# Designing a minibinder for the flagellar secretion chaperone FliS

The target is FliS from Pseudomonadota: MMYGAKAYAQVGLETGINSASPHGLIVMLYEGAIEAIRKAKIYLEMQNIEMKTKSVDKALRIIKDGLTASLDVNAGGALAQQLLSLYDYIGKELILANAQNSPERMDTCIALLDDLRTAWLEIGQTATKS

The starting design is an 83-residue minibinder: SPFKGYTPREKRVFETMLNFLRPYFKSEKDYEEFKKFAQGLSPKENKEAMREVYRELAKRGKAGGLSGEQLLRIFDVLLDENL

The predicted pose of the binder on its target:
């Protein structure tokens, strides 16, 4: 007998368990944003302004709707507030990079996201330690 | 065959979502049954299935230090087409 997804969850999921690290999900968000900006650089080099802008918009959406939305600024203390400020800075810098067609500013955004990806792995890490 | 018709990125996203869920199932058997069910779905069907499972997970409290609302937002971003 086949169950729907809701039935599998209702029968199979535990209650009140908090054990897995979300770092895999967050790393995918950073990687997605970095990839989108790298594609924007390629499209800019090709003089394809339409696709460059679309790629930047994807990166901005990942930062806003993924990374920023994943923060608990009310319960996360100083680190969550620092990440919120840094995501806001990266978003603003990326908007400026897009408006100015500046691959140098895109590189700055990529470097910041990669640094944050590395730091995030260190903060939330458990995958390689146990 | 699991994930028939998926792009490579879709497979990686859904595999990551499934792996995140594994420790929240009562048993490995329950998890494997759900995994087989999900692997047989089309990408569109799997998106809806994962949304339902993550809604049920959210009712049970935080997972990985994230609220259910935060997990659903991450899910929506990861599964947005052409990301």
């Amino acid at each position: 007998m086949m169950y729907g997804a809701k039935a599998y969850a209702q029968v199979g999921l535990e209650t009140g368990i908090n054990s897995a690290s979300p770092h895999g999900l967050i790393v995918m968000l950073y990687e997605g944003a970095i990839e989108a900006i790298r594609k924007a650089k390629i499209y800019l080099e090709m003089q394809n302004i339409e696709m460059k802008t679309k790629s930047v918009d994807k990166a901005l959406r990942i930062i806003k709707d993924g990374l920023t939305a994943s923060l608990d600024v009310n319960a996360g203390g100083a680190l969550a507030q620092q990440l919120l400020s840094l995501y806001d800075y990266i978003g603003k810098e990326l908007i400026l990079a897009n408006a100015q067609n500046s691959p140098e500013r895109m590189d700055t955004c990529i470097a910041l996201l990669d640094d944050l990806r590395t730091a995030w792995l260190e903060i939330g890490q458990t995958a390689t330690k146990s | 065959s699991p994930f028939k018709g998926y792009t490579p990125r879709e497979k990686r996203v859904f595999e990551t979502m499934l792996n995140f869920l594994r420790p929240y199932f009562k048993s490995e058997k329950d998890y494997e049954e759900f995994k087989k069910f999900a692997q047989g779905l089309s990408p569109k069907e799997n998106k809806e299935a994962m949304r339902e499972v993550y809604r049920e997970l959210a009712k049970r409290g935080k997972a990985g230090g994230l609220s259910g609302e935060q997990l659903l937002r991450i899910f929506d971003v990861l599964l947005d087409e052409n990301l």

All structures and binding effects here are computed rather than measured, and they could be mistaken.

## Binder helix 1 and the loop after it

The first candidate carries F20A, G65S and L71F, and as far as binding the target goes, the combination is predicted to be detrimental. In the parent sequence, meaning the best design so far, the binder's F20 rests against the target's A20, P22 and L25. Binder G65 has no regular partner, and binder L71 only grazes the target's L25. Removing an aromatic ring from a nonpolar patch is a plausible cause, but the candidate cannot be placed reliably on FliS, so its contacts are unknown.

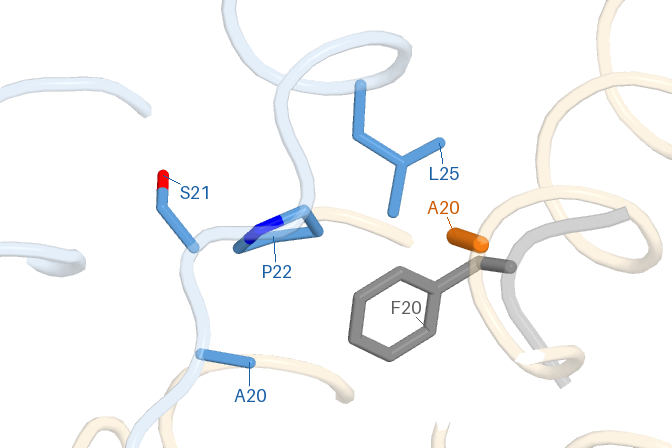
F20A beside target A20, S21, P22 and L25, with the old side chain gray, the new one orange and target residues blue. Here and below, any dashes link polar atoms that lie close in one sampled model; the text follows the consensus of the predictions, so the two can differ.

In silico, K26I with A49S and N82G should not appreciably alter affinity, and the parent sequence stays. Binder K26 lies along the target's G12, L13 and E14 and hydrogen-bonds to the backbone of V11 and G12. Binder A49 and N82 are peripheral. An isoleucine could keep a bond made through its own backbone, although the candidate's position is too uncertain to check this.

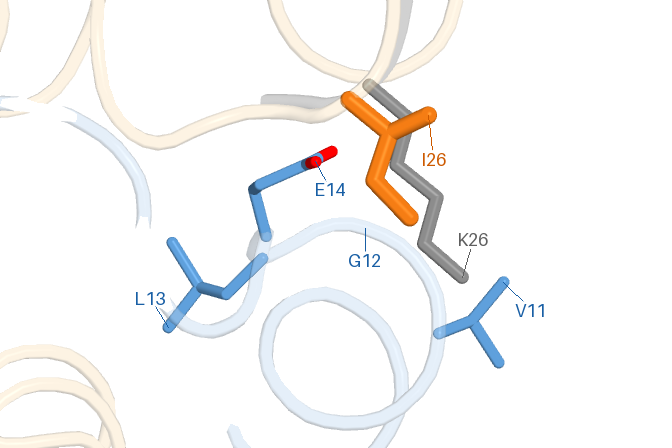
K26I beside target V11, G12, L13 and E14.

With R9A, R12Y and E52R, predicted affinity is diminished versus the parent sequence. Binder R9 has no consistent contact, R12 brushes the target's M28, and E52 brushes its A5 and K6. An arginine at 52 might be repelled by that lysine, but no dependable complex emerges, and such faint contacts do not explain the loss.

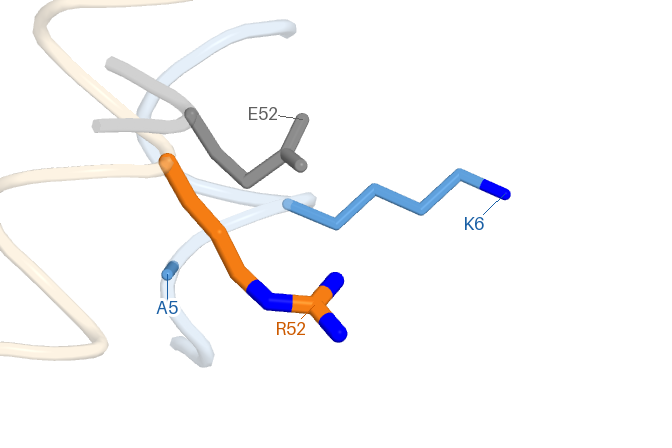
E52R beside target A5 and K6.

## Binder helix 4 and the target's L29 and I62

As far as binding goes, K26L, D30R and V77Y are together predicted to be neutral, so they are not kept. Binder L26 retains the backbone hydrogen bond to the target's G12, which suggests that lysine is dispensable here, and R30 touches G12 as D30 does. In helix 4, V77 sits against the target's L29, I62 and D65. The tyrosine gives up L29, reaches R61 and hydrogen-bonds to D65, while binder V13 loses the target's M28. These gains and losses may cancel.

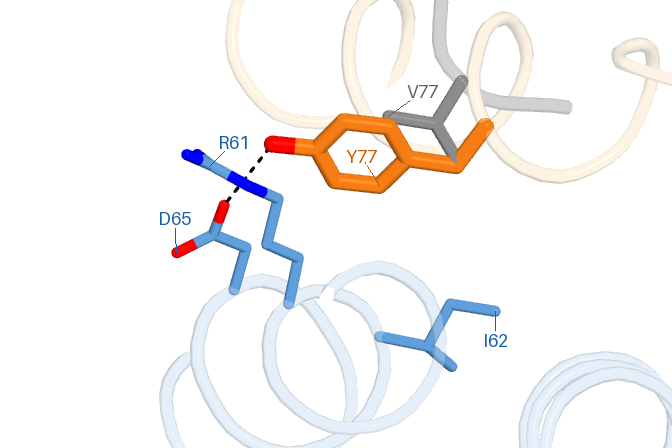
V77Y beside target R61, I62 and D65, with the old binder laid onto the new pose.

The next candidate, V13S with I74V and L83A, should have lower affinity in silico. Binder V13 covers the target's M28 and I74 covers its L29, while L83 has no steady partner. Serine is polar and valine is shorter than isoleucine, so thinner coverage of these hydrophobic residues is a reasonable inference, though the new arrangement is unresolved.

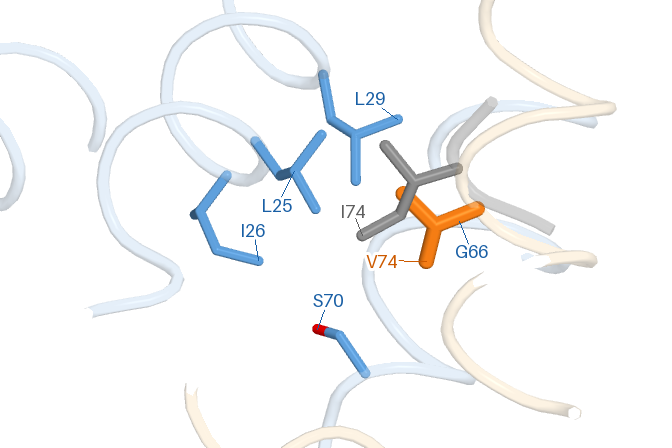
I74V beside target L25, I26, L29, G66 and S70.

For V77W, L78Y and L83W, computed affinity falls below that of the parent sequence. Binder V77 and L78 both meet the target's L29, and L78 also meets M28. Large rings at adjacent positions may be difficult to accommodate together, but there is no trustworthy model of this complex to confirm crowding.

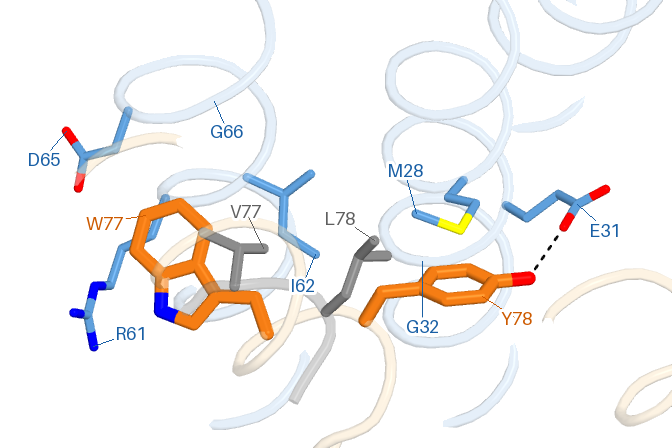
V77W and L78Y beside target M28, G32, R61, I62 and D65.

## Around the target's M28 and L13

As far as binding goes, T16N, R60K and N82L are predicted to be strongly beneficial. Binder N82, in helix 4, only skims the target's K58, whereas L82 settles against M28, G32 and I62, extending the hydrophobic interface. Next to it, binder E81 gains a salt bridge with the target's R61. In helix 1, N16 keeps the target's M28 but lacks the threonine's contacts with G24 and L25, and in helix 3, K60 touches the target's L13 as arginine does. The leucine offers the clearest explanation, although it is not tested alone. This candidate becomes the parent sequence.

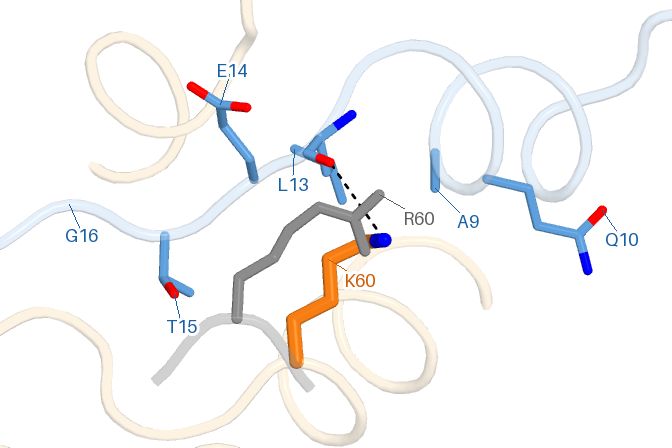
R60K beside target L13, E14 and T15.

In silico, N16T, F37Y and L82N should lower affinity sharply. The substitutions at 16 and 82 restore starting residues. Binder T16 recovers the target's G24 and L25, but N82 gives up M28, G32 and I62. Binder Y37, in helix 2, keeps the phenylalanine's contacts and adds a hydrogen bond to the backbone of the target's A5. The result supports a role for L82, N16 or both in the earlier gain, with the caveat that F37Y could itself carry a cost.

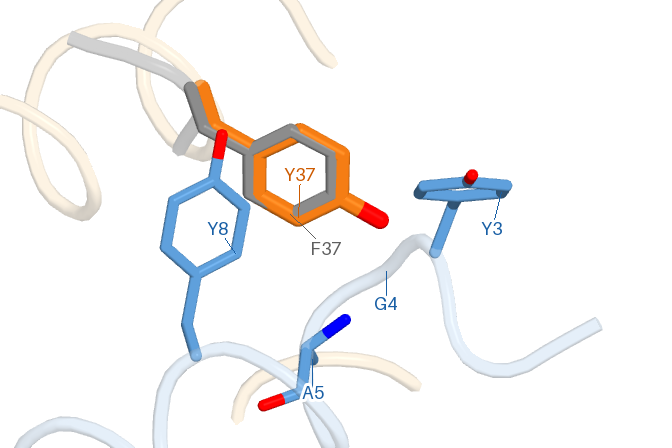
F37Y beside target Y3, G4, A5 and Y8.

With G40S and L57F, predicted affinity improves over the parent sequence, and both are carried forward. Binder position 40 stays clear of the target with either residue. In helix 3, L57 only just reaches the target's L13 and T15, while F57 lies firmly against them. The broader ring probably gives this loop a better surface to rest on. The loop's other contacts adjust: binder Y24 gains L13, and binder K26 loses its hydrogen bonds to V11 and G12.

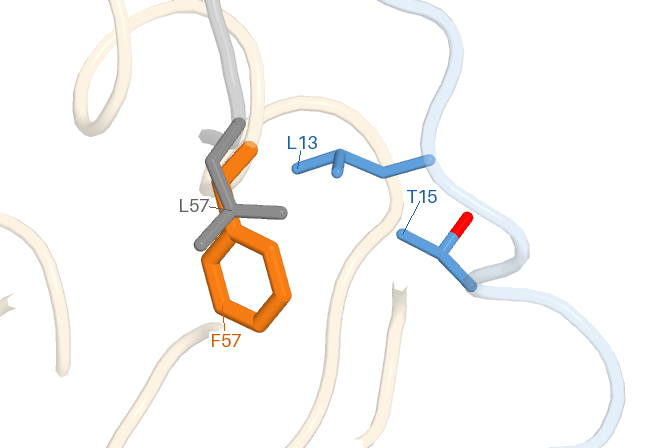
L57F beside target L13 and T15.

As far as binding goes, R9F, F57M and V77L are expected to be detrimental. Binder M57 loses T15 and scarcely reaches L13 on the target, consistent with a preference for the ring. Binder L77 keeps the target's D65 but loses the valine's contacts with L29, I62 and G66. Position 9 remains marginal. The whole binder also shifts on FliS, so individual losses are hard to assign.

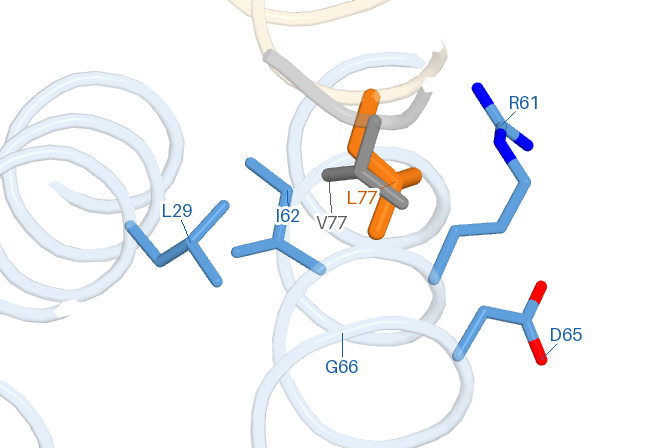
V77L beside target L29, R61, I62, D65 and G66.

## Near the target's N18 and A20

In silico, E56L, G64Y and G65K should greatly lower affinity. Binder E56 is only lightly engaged with the target's A9. The glycines lie in the loop before helix 4, where G64 makes a backbone hydrogen bond with the target's A20 and G65 grazes its D72. Glycine allows backbone angles that other residues disfavor, so replacing both may distort the loop. That remains conjecture, because the candidate finds no convincing placement.

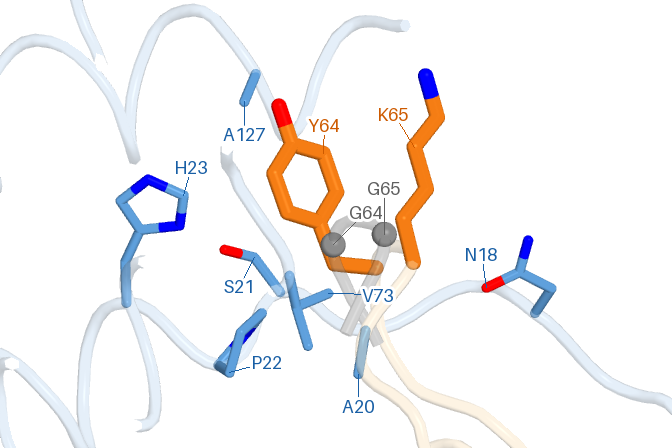
G64Y and G65K beside target N18, A20, S21 and P22.

For P23A, K44E and F75V, computed affinity improves, making this the new parent sequence. Binder A23 keeps the proline's backbone hydrogen bond to the target's N18 but loses A20. Binder V75 lacks the phenylalanine's contact with the target's L25, and position 44 makes no contact before or after. Elsewhere, binder R12, N16 and Y24 gain the target's M28, G24 and E14, respectively. Since the substituted residues add no contacts, the benefit may be indirect, perhaps because alanine suits helix 1 better than proline.

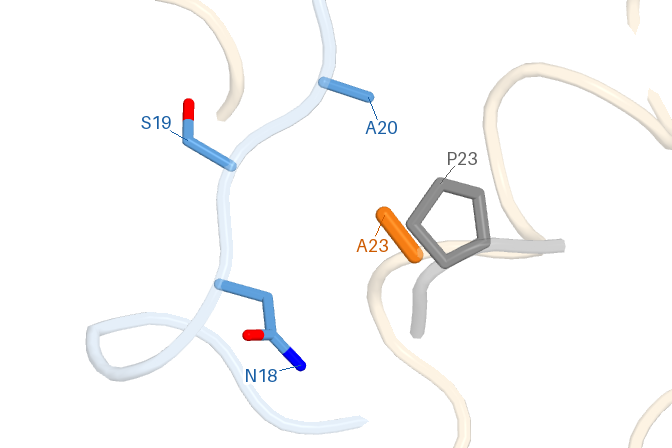
P23A beside target N18, S19 and A20.

## The faces of binder helices 1 and 4

As far as binding goes, R9K, E56T and V77T are predicted to be neutral, leaving the parent sequence in place. Binder K9 preserves the salt bridge that R9 now makes with the target's E35, and T56 picks up the target's A9. Binder T77 keeps the target's L29, I62 and G66, though not D65. Retaining the charge at 9 and the branched shape at 77 plausibly explains the small effect.

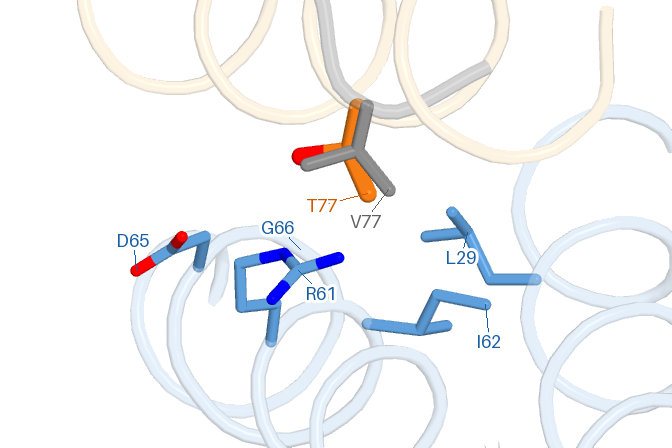
V77T beside target L29, R61, I62, D65 and G66.

The candidate with N16D, F25L and L78N should have much lower affinity in silico. In the parent sequence, binder N16 meets the target's G24 and M28, F25 meets V11 and L13, and L78 meets L25, M28 and L29. Putting a charge at 16 and an amide at 78 against this nonpolar surface would probably shed water without gaining polar partners. The prediction gives no reliable geometry with which to test the idea.

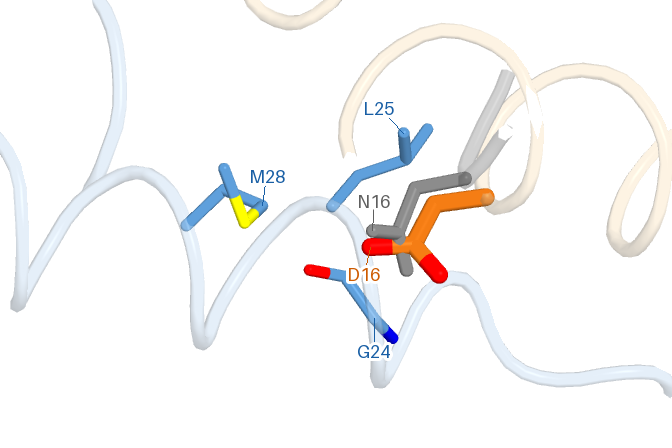
N16D beside target G24, L25 and M28.

With A63I, R73H and V77F, predicted affinity is greatly diminished. Binder R73 forms a salt bridge with the target's D65, which H73 exchanges for a hydrogen bond to that residue's backbone. Binder F77 keeps the valine's partners and adds the target's R61, while I63 brushes its T15. Binder R12 and N16 also lose the target's M28 and G24, respectively. The missing salt bridge is a plausible cause. Bulk at 77 is a less certain one, since tyrosine there was tolerated in an earlier parent sequence.

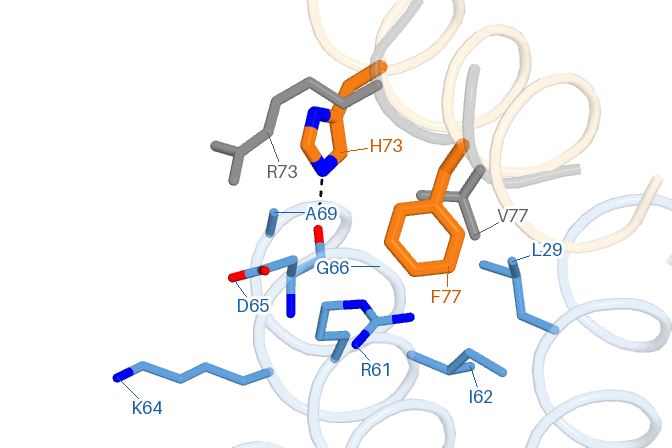
V77F and R73H beside target L29, R61, I62, D65 and A69.

## The target's N-terminal region and G24

As far as binding goes, V53T and G65K are predicted to be strongly detrimental. In helix 3, V53 grazes the target's L13, whereas T53 contacts A9. Binder K65 loses the glycine's faint contact with the target's D72, and binder A23 loses its hydrogen bond to N18. These modest changes do not account well for so large a drop. Every candidate replacing G65 fares worse, however, which hints that the loop needs glycine.

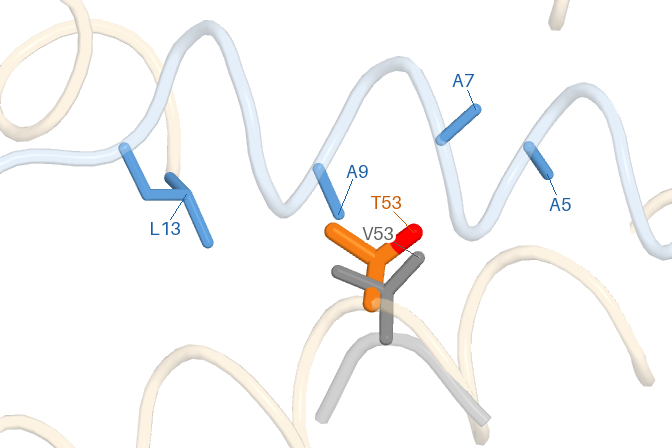
V53T beside target A5, A7, A9 and L13.

In silico, N16H and G64T should lower affinity substantially. Binder H16 keeps the target's G24 and M28, and T64 sits closer against its S19 and A20 than glycine does. The losses appear elsewhere: binder Y24 parts from the target's E14 and T15, and binder F57 also loses T15. Added bulk at either substituted site may disturb the fit of this target loop.

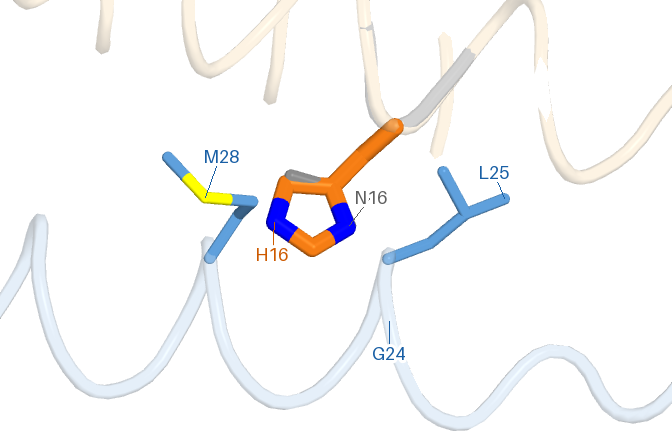
N16H beside target G24, L25 and M28.

For Y24Q, I74F and E81V, computed affinity is far below that of the parent sequence. Binder Y24, in helix 1, spreads across the target's L13, E14, T15, S19 and A20. Glutamine keeps the backbone hydrogen bond to E14 and finds N18, but abandons that broad surface. Binder V81 still touches the target's R61 and I62 but cannot form the salt bridge. Binder F74 adds the target's L25 and I26, which apparently does not compensate.

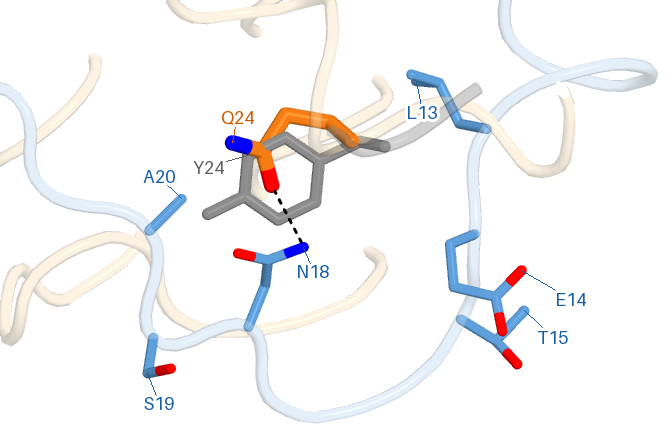
Y24Q beside target L13, E14, T15, N18, S19 and A20.

As far as binding goes, F3Y, E56V and K62D are expected to be highly detrimental. Binder position 3 stays out of contact, V56 gains the target's K6 and A9, and D62 loses the lysine's slight contact with T15. Elsewhere, the backbone hydrogen bonds from binder A23 to target N18 and from binder Y24 to target E14 disappear. Their loss may matter, but the contacts do not reveal which substitution causes it.

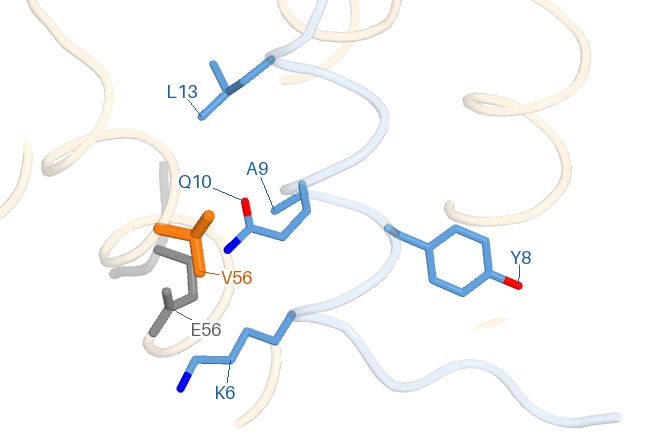
E56V beside target K6, Y8, A9, Q10 and L13.

## What FliS wants from a binder

The best design overall carries T16N, P23A, G40S, K44E, L57F, R60K, F75V and N82L. It is predicted to bind far better than the starting design, and its interface is modelled with confidence.

Its sequence is: SPFKGYTPREKRVFENMLNFLRAYFKSEKDYEEFKKFAQSLSPEENKEAMREVYREFAKKGKAGGLSGEQLLRIVDVLLDELL

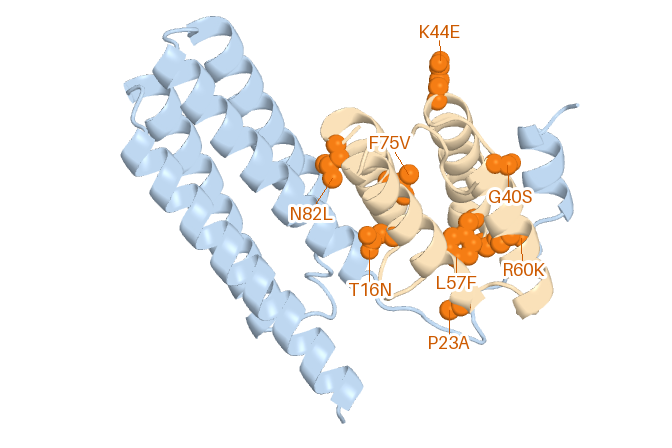
The whole final complex, with the target pale blue, the binder pale orange and side chains that differ from the start as orange spheres.

The predictions favor hydrophobic coverage of the target's L25, M28, L29 and I62, supplied by binder V13, F20, I74, V77, L78 and L82. Position 77 accepts valine or threonine, while larger residues give mixed results. Beside the target's G24 and M28, the favored design has a small, uncharged asparagine at 16.

Along the target's loop from V11 to A20, the predictions favor aromatic residues at binder positions 24, 25 and 57, together with backbone hydrogen bonds to E14 and N18. Complementary charges surround the hydrophobic center: binder R9, R12 and R73 pair with the target's E35, E31 and D65, and binder E81 pairs with its R61. Lysine also appears to serve at 9.

The changes to avoid, on these predictions, are shrinking the hydrophobic anchors or making them polar, removing the charges at 73 and 81, and replacing the binder's glycines at 64 and 65. Because substitutions are always tested in groups, each preference for a single position remains an inference.